# Designing a minibinder against the carbon-monoxide dehydrogenase medium subunit

Target, the medium subunit of carbon-monoxide dehydrogenase from Actinomycetes: MSDVLTSMAYERARSVPEAIVLLAEGGEDARPISGGQSLVPMMNLGLAAPAFLVDVSAIPGLRSVGVEGDHLVIGAAVTHAELTSDPVIAEHAPLLARAAAHIGSQRIRNRGTIGGSVAHGDAAAELPVSCHVLDADYQVESRAGAEWRPARAFSLGYYQTDLAPGELVTAVRVPLRPGHGWGFQEYSRRSGDFALASAAAGVALDGGRISSVAIGVTGAADRPLRLDAVERRLTGLTVEEGVRSITGLAGELDVADDPYCAASERARLIEAMAVRAVREACADARRDH

Starting binder, 82 residues: MDNLYDAYILIQIIVASLLKKVKNKKQAEKAQKELEKRMKALYDFFIENSGDDDPEELIELYDKFQDKLDYVFSYYKRKFKD

The binder's first helix lay along a stretch of the target that included Leu39, Ala48, Ile108, Arg111, His120 and Tyr159, while its second helix met the target's Met42, Leu45 and Leu47. Its third helix faced target loops bearing the aromatic rings of Tyr158, Phe194 and Tyr260 and the acidic side chains of Asp122, Asp193, Asp222 and Asp254.

All structures here were modeled, so every effect on binding is a prediction rather than a measurement. In each trial a script changed the binder, and the result was compared with the incumbent, the best design up to that point.

## Trial 1: Leu4→Tyr, Leu61→Phe, Leu69→Gly

With Leu4→Tyr, Leu61→Phe and Leu69→Gly, the design ranked worse, and the starting binder remained the incumbent. In the first helix, Tyr4 rested against the target's Arg107 as the leucine had. In the third, Leu61 and Leu69 had only grazed the target's Phe194 and Tyr159, respectively, and their replacements made no lasting contact.

Such small differences at the interface did little to explain the result. Glycine is a poor helix former and leaves a gap where a leucine stood, so the cost may have arisen within the binder, but the changes were not tested separately.

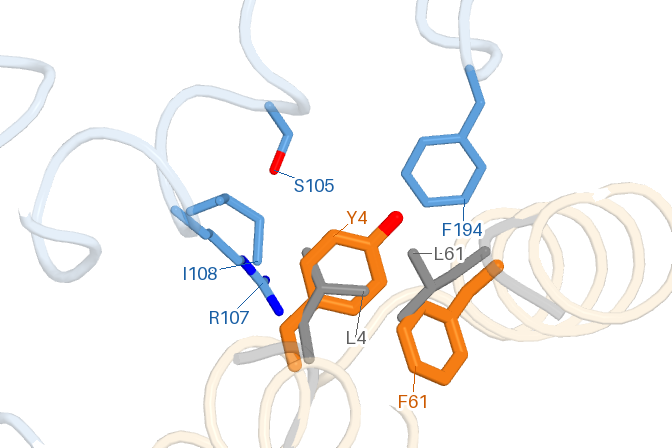
Binder changes Leu4→Tyr and Leu61→Phe near the target's Arg107, Ile108 and Phe194, with old side chains in gray, new ones in orange and target residues in blue. Dashes in these pictures mark polar contacts in a single prediction; the text goes by what most predictions agree on, which may be fewer bonds.

## Trial 2: Ile14→Val, Leu42→Tyr, Lys64→Leu

Combining Ile14→Val, Leu42→Tyr and Lys64→Leu left the ranking essentially unchanged, and the changes were dropped. Val14, shorter than isoleucine, gave up the target's Ala48 and only brushed Ala49. In the second helix, Tyr42 kept the target's Met42 and Leu47, reached Ala48 and added a hydrogen bond to the Leu47 backbone. Leu64, lacking lysine's amino group, lost the hydrogen bond to the backbone of the target's Gly192 and touched only Asp193. The gains and losses may have canceled.

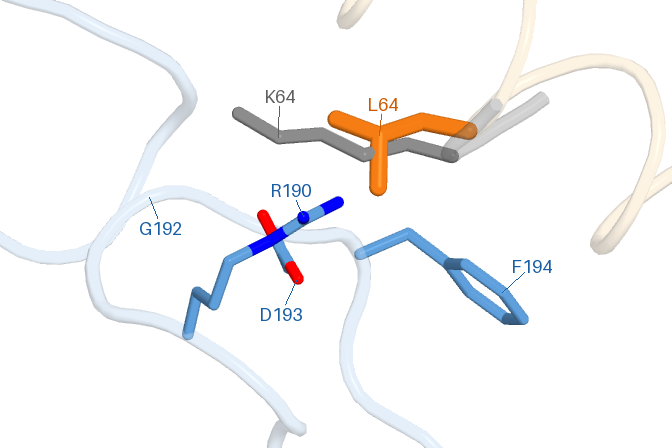
Binder change Lys64→Leu beside the target's Arg190, Gly192, Asp193 and Phe194.

## Trial 3: Asp67→Ile

Asp67→Ile was predicted to improve binding, and this design became the incumbent. Both side chains lay against the target's Tyr260 from the third helix, so the partner stayed the same while the chemistry changed. A carboxylate pays a price for shedding water beside an aromatic ring, whereas isoleucine offers the ring a nonpolar surface, which plausibly accounted for the gain. New hydrogen bonds also appeared between the binder's Tyr71 and the backbone of the target's Ala256, and between the binder's Lys20 backbone and the target's Gln160.

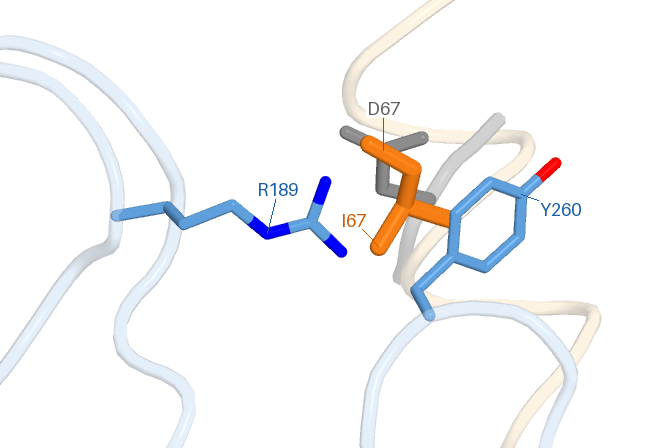
Binder change Asp67→Ile with the target's Arg189 and Tyr260.

## Trial 4: Gln12→His, Ala16→Gly, Val72→Ile

The design carrying Gln12→His, Ala16→Gly and Val72→Ile ranked level with the incumbent and was not kept. Gln12, in the first helix, had formed a hydrogen bond with the target's His120. His12 still touched that residue and also reached Asp122 and Tyr159, but its hydrogen bond went to Tyr159, exchanging one polar partner for another. Gly16 lost alanine's faint contacts with the target's Arg31 and His120, and Ile72 met the target's Tyr158 just as valine had.

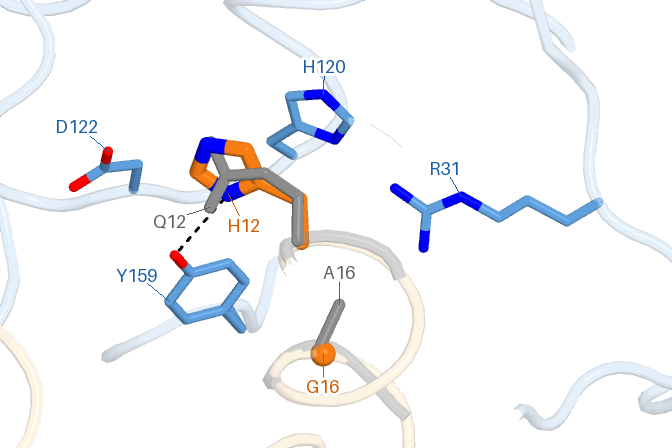
Binder changes Gln12→His and Ala16→Gly among the target's Arg31, His120, Asp122 and Tyr159.

## Trial 5: Asp2→Asn, Tyr5→Phe, Tyr71→Val

Asp2→Asn, Tyr5→Phe and Tyr71→Val together ranked neither higher nor lower, so the incumbent stood. Neutral Asn2, in the opening loop, lost the salt bridge to the target's Arg111. Phe5 preserved the ring contacts with the target's Ile108 and Arg111 and added Gly112.

The largest difference was in the third helix. Tyr71 had hydrogen-bonded to the target backbone at Gly219, Ala220 and Ala256 and leaned on Val255, Ala256, Asp258 and Arg266, whereas Val71 retained only Asp258. The contacts did not explain why so much could be lost without a fall in rank.

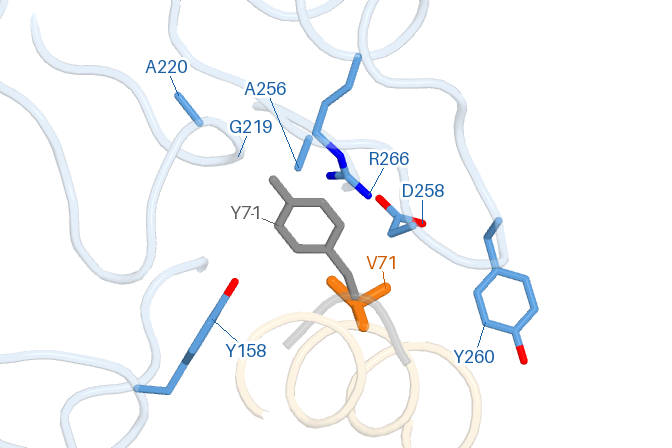
Binder change Tyr71→Val near the target's Gly219, Ala220, Ala256, Asp258 and Arg266.

## Trial 6: Ala41→Asp

Ala41→Asp made no clear difference to predicted binding and was set aside. Alanine and aspartate alike only skimmed the target's Leu47. This second-helix position sat at the rim of the interface, where a new charge could probably stay in water.

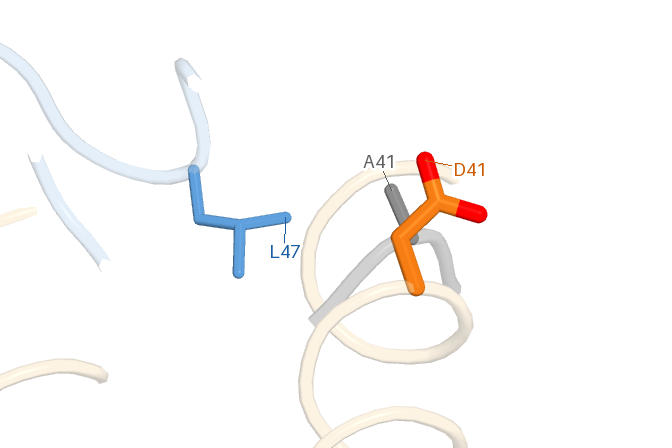
Binder change Ala41→Asp next to the target's Leu47.

## Trial 7: Asp2→Asn, Asp63→Arg, Val72→Ile

With Asp2→Asn, Asp63→Arg and Val72→Ile, the design ranked higher, and all three changes joined Ile67 in the incumbent. Asn2 again gave up the salt bridge to the target's Arg111. In the third helix, Asp63 had made no stable contact, but the longer, positive Arg63 formed a salt bridge with the target's Asp193 and lay against Arg190, despite their like charges. Ile72 touched the target's Tyr159 as well as Tyr158.

Asn2 and Ile72 had each appeared in a combination that left the ranking unchanged, and Arg63 was the new ingredient. It was never tested alone, however, so the gain belonged to the set.

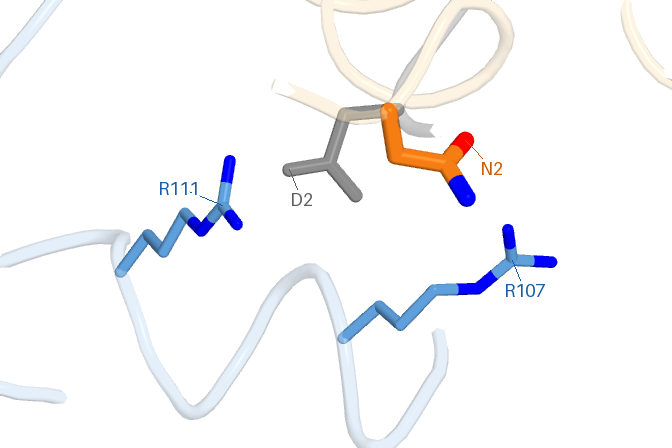
Binder change Asp2→Asn beside the target's Arg107 and Arg111.

## Trial 8: Ser17→Thr, Val22→Tyr, Tyr76→Leu

Ser17→Thr, Val22→Tyr and Tyr76→Leu produced a comparable ranking and were not carried forward. Thr17 kept serine's contact with the target's Ala49, and Leu76 kept tyrosine's contact with the target's Tyr158. In the loop after the first helix, residue 22 hydrogen-bonded to the target's Gln160 through its own backbone, which valine and tyrosine could do equally well. The new ring also rested on Gln160, with no evident benefit.

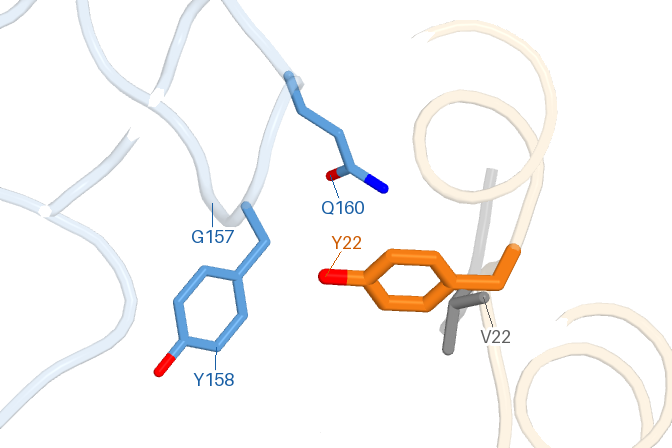
Binder change Val22→Tyr with the target's Gly157, Tyr158 and Gln160.

## Trial 9: Asp6→Leu, Leu10→Met, Tyr76→Leu

The ranking held steady with Asp6→Leu, Leu10→Met and Tyr76→Leu, and the incumbent was retained. In the first helix, Leu6 traded aspartate's hydrogen bond to the target's Ser38 for nonpolar contact across Ser38, Leu39 and Met42. The longer Met10 kept the target's Leu39 and Met42 and extended to Ala48, while Leu76 again sat against the target's Tyr158. The extra hydrophobic contact may simply have offset the lost hydrogen bond.

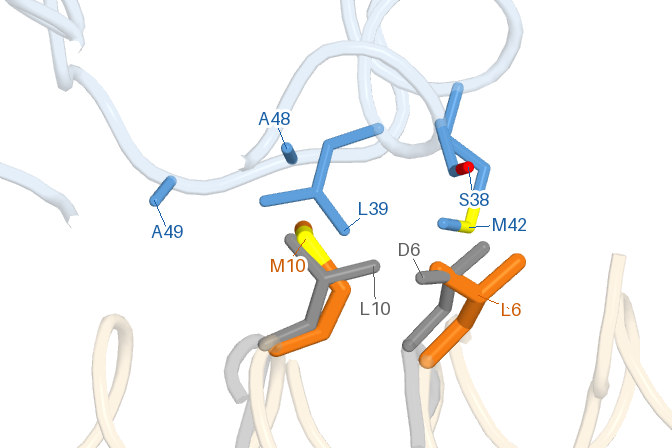
Binder changes Leu10→Met and Asp6→Leu facing the target's Ser38, Leu39, Met42, Ala48 and Ala49.

## Trial 10: Ile9→Glu

Ile9→Glu was predicted neither to improve nor to impair binding, and it was dropped. Isoleucine had nestled against the target's Leu39, whereas glutamate touched Ile33 and formed a hydrogen bond with His120. Having a polar partner within reach may have let this first-helix position accept a charge in place of a hydrophobic side chain.

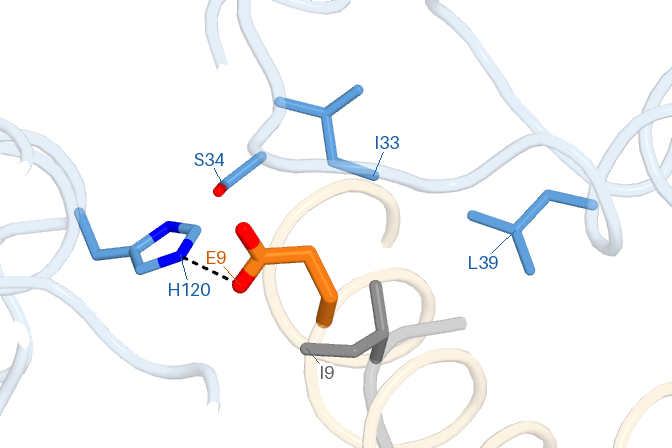
Binder change Ile9→Glu among the target's Ile33, Ser34, Leu39 and His120.

## Trial 11: Asn2→Trp, Tyr5→Ser, Ile72→Trp

The combination of Asn2→Trp, Tyr5→Ser and Ile72→Trp ranked lower and was discarded. Trp2 reached the target's Met42, whereas asparagine had loosely approached Arg107 and Arg111. Ser5 hydrogen-bonded to the target's Arg111 but lost the ring's packing against Ile108 and Arg111. Trp72 kept the target's Tyr158 and lost Tyr159, and nearby the binder's Tyr71 and Ser74 lost hydrogen bonds to the target backbone at Ala220 and Asp257, respectively.

Removing the ring at position 5 or crowding the third helix with tryptophan could each have been costly, but this trial could not separate the causes.

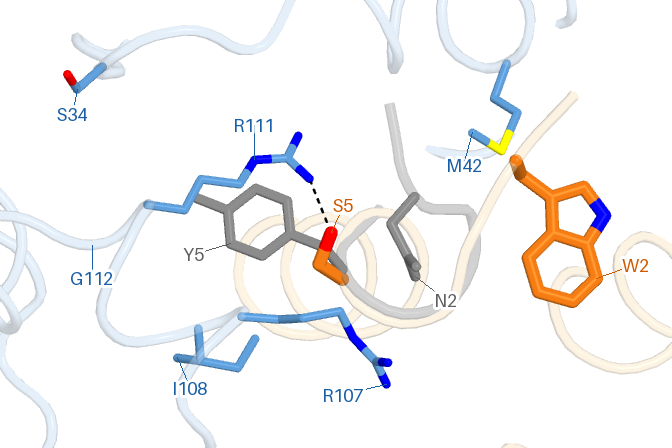
Binder changes Tyr5→Ser and Asn2→Trp near the target's Met42, Arg107, Ile108 and Arg111.

## Trial 12: Tyr75→Val

Tyr75→Val was predicted to impair binding, so tyrosine stayed. From late in the third helix, its ring had spanned the target's Tyr158, Ala221 and Asp222, while valine reached only Tyr158. The binder's Tyr71, a turn away, also shifted its hydrogen bond from the backbone of the target's Ala220 to that of Gly219. Because the change was made alone, the loss could be tied to position 75, where valine was probably too short to bridge the target's loops.

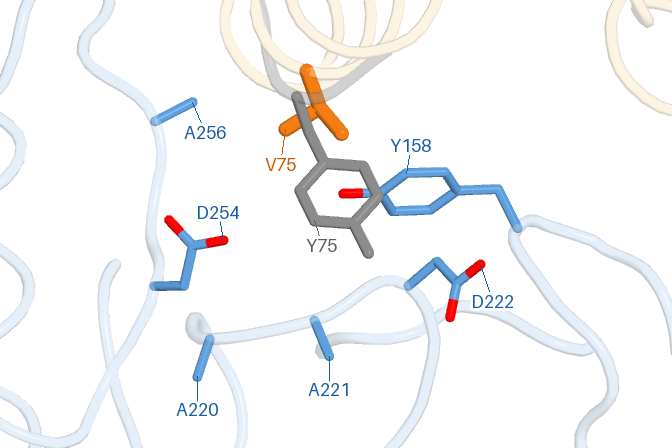
Binder change Tyr75→Val with the target's Tyr158, Ala220, Ala221 and Asp222.

## Trial 13: Tyr8→Phe, Ser17→Glu, Ile67→Val

With Tyr8→Phe, Ser17→Glu and Ile67→Val, the design ranked on a par with the incumbent and did not replace it. Phe8 kept tyrosine's contacts with the target's Ile108 and Phe194, suggesting that the hydroxyl contributed little. Glu17 retained the target's Ala49, reached Pro50 and added a salt bridge to Arg31. Val67 still lay against the target's Tyr260, consistent with a preference for a nonpolar side chain there.

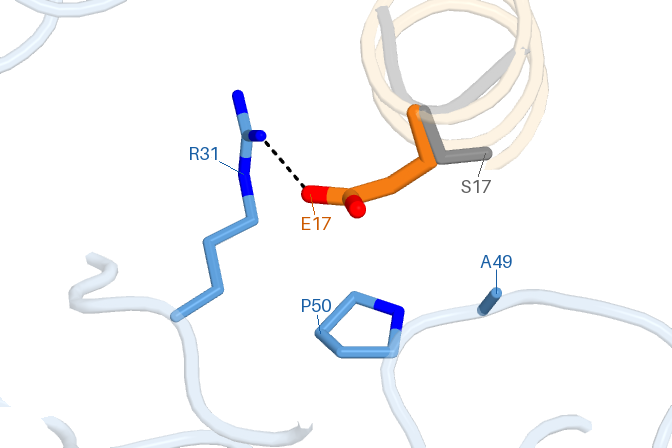
Binder change Ser17→Glu beside the target's Arg31, Ala49 and Pro50.

## Trial 14: Lys64→Asn

Lys64→Asn left predicted binding much as it was, and lysine was retained. Both side chains touched the target's Asp193 and Phe194. In place of lysine's hydrogen bond to the Gly192 backbone, the shorter amide bonded to Asp193 and the Phe194 backbone. Together with the leucine in trial 2, this suggested that position 64 did not need a positive charge.

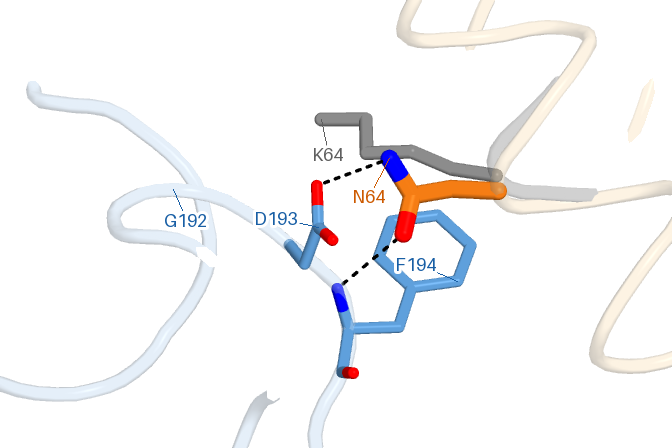
Binder change Lys64→Asn at the target's Gly192, Asp193 and Phe194.

## Trial 15: Ile14→Leu, Ser17→Leu, Ser74→Asp

Ile14→Leu, Ser17→Leu and Ser74→Asp together ranked worse and were not adopted. Both leucines broadened the first helix's contacts, with Leu14 adding the target's Ala49 to Ala48, and Leu17 adding Arg31 to Ala49. In the third helix, Asp74 lost serine's hydrogen bond to the backbone of the target's Asp257 and remained against Asp258. A carboxylate beside this acidic loop could have been unfavorable, although the leucines could not be ruled out as causes.

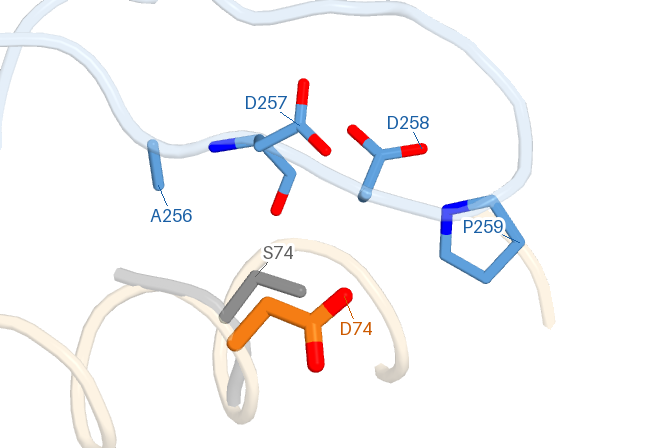
Binder change Ser74→Asp along the target's Ala256, Asp257, Asp258 and Pro259.

## The final design

The best design was the one from trial 7, carrying Asp2→Asn, Asp63→Arg, Asp67→Ile and Val72→Ile. It ranked better than the starting binder, and its interface was predicted with confidence.

Final binder: MNNLYDAYILIQIIVASLLKKVKNKKQAEKAQKELEKRMKALYDFFIENSGDDDPEELIELYRKFQIKLDYIFSYYKRKFKD

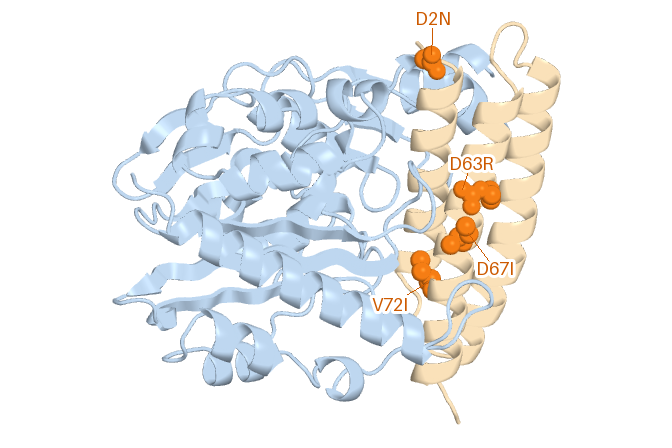
The whole final complex, with the target in pale blue, the binder in pale orange and side chains that differ from the start as orange spheres.

## What the target wanted from a binder

The clearest preferences lay along the binder's third helix. The predictions favored a nonpolar side chain at 67 against the target's Tyr260, and tyrosine over valine at 75, spanning Tyr158, Ala221 and Asp222. As part of a set, they also favored Arg63 beside the target's Asp193 and Ile72 against Tyr158 and Tyr159. The binder's Lys68, Arg78 and Lys79 paired with the target's Asp122, Asp254 and Asp222, respectively, but were never varied. Tyr71 made extensive contacts without proving essential.

On the first helix, the models were compatible with tyrosine or phenylalanine at 5 and 8 around the target's Ile108, and leucine or methionine at 10 against Leu39 and Met42. Binder positions 9, 41 and 64 tolerated changes of charge, and added contacts often brought no predicted gain.

The predictions argued most directly against aspartate at 67 and valine at 75. With less certainty, since each came in a combination, they also discouraged glycine at 69, serine at 5, tryptophan at 72 and aspartate at 74 beside the target's acidic loop.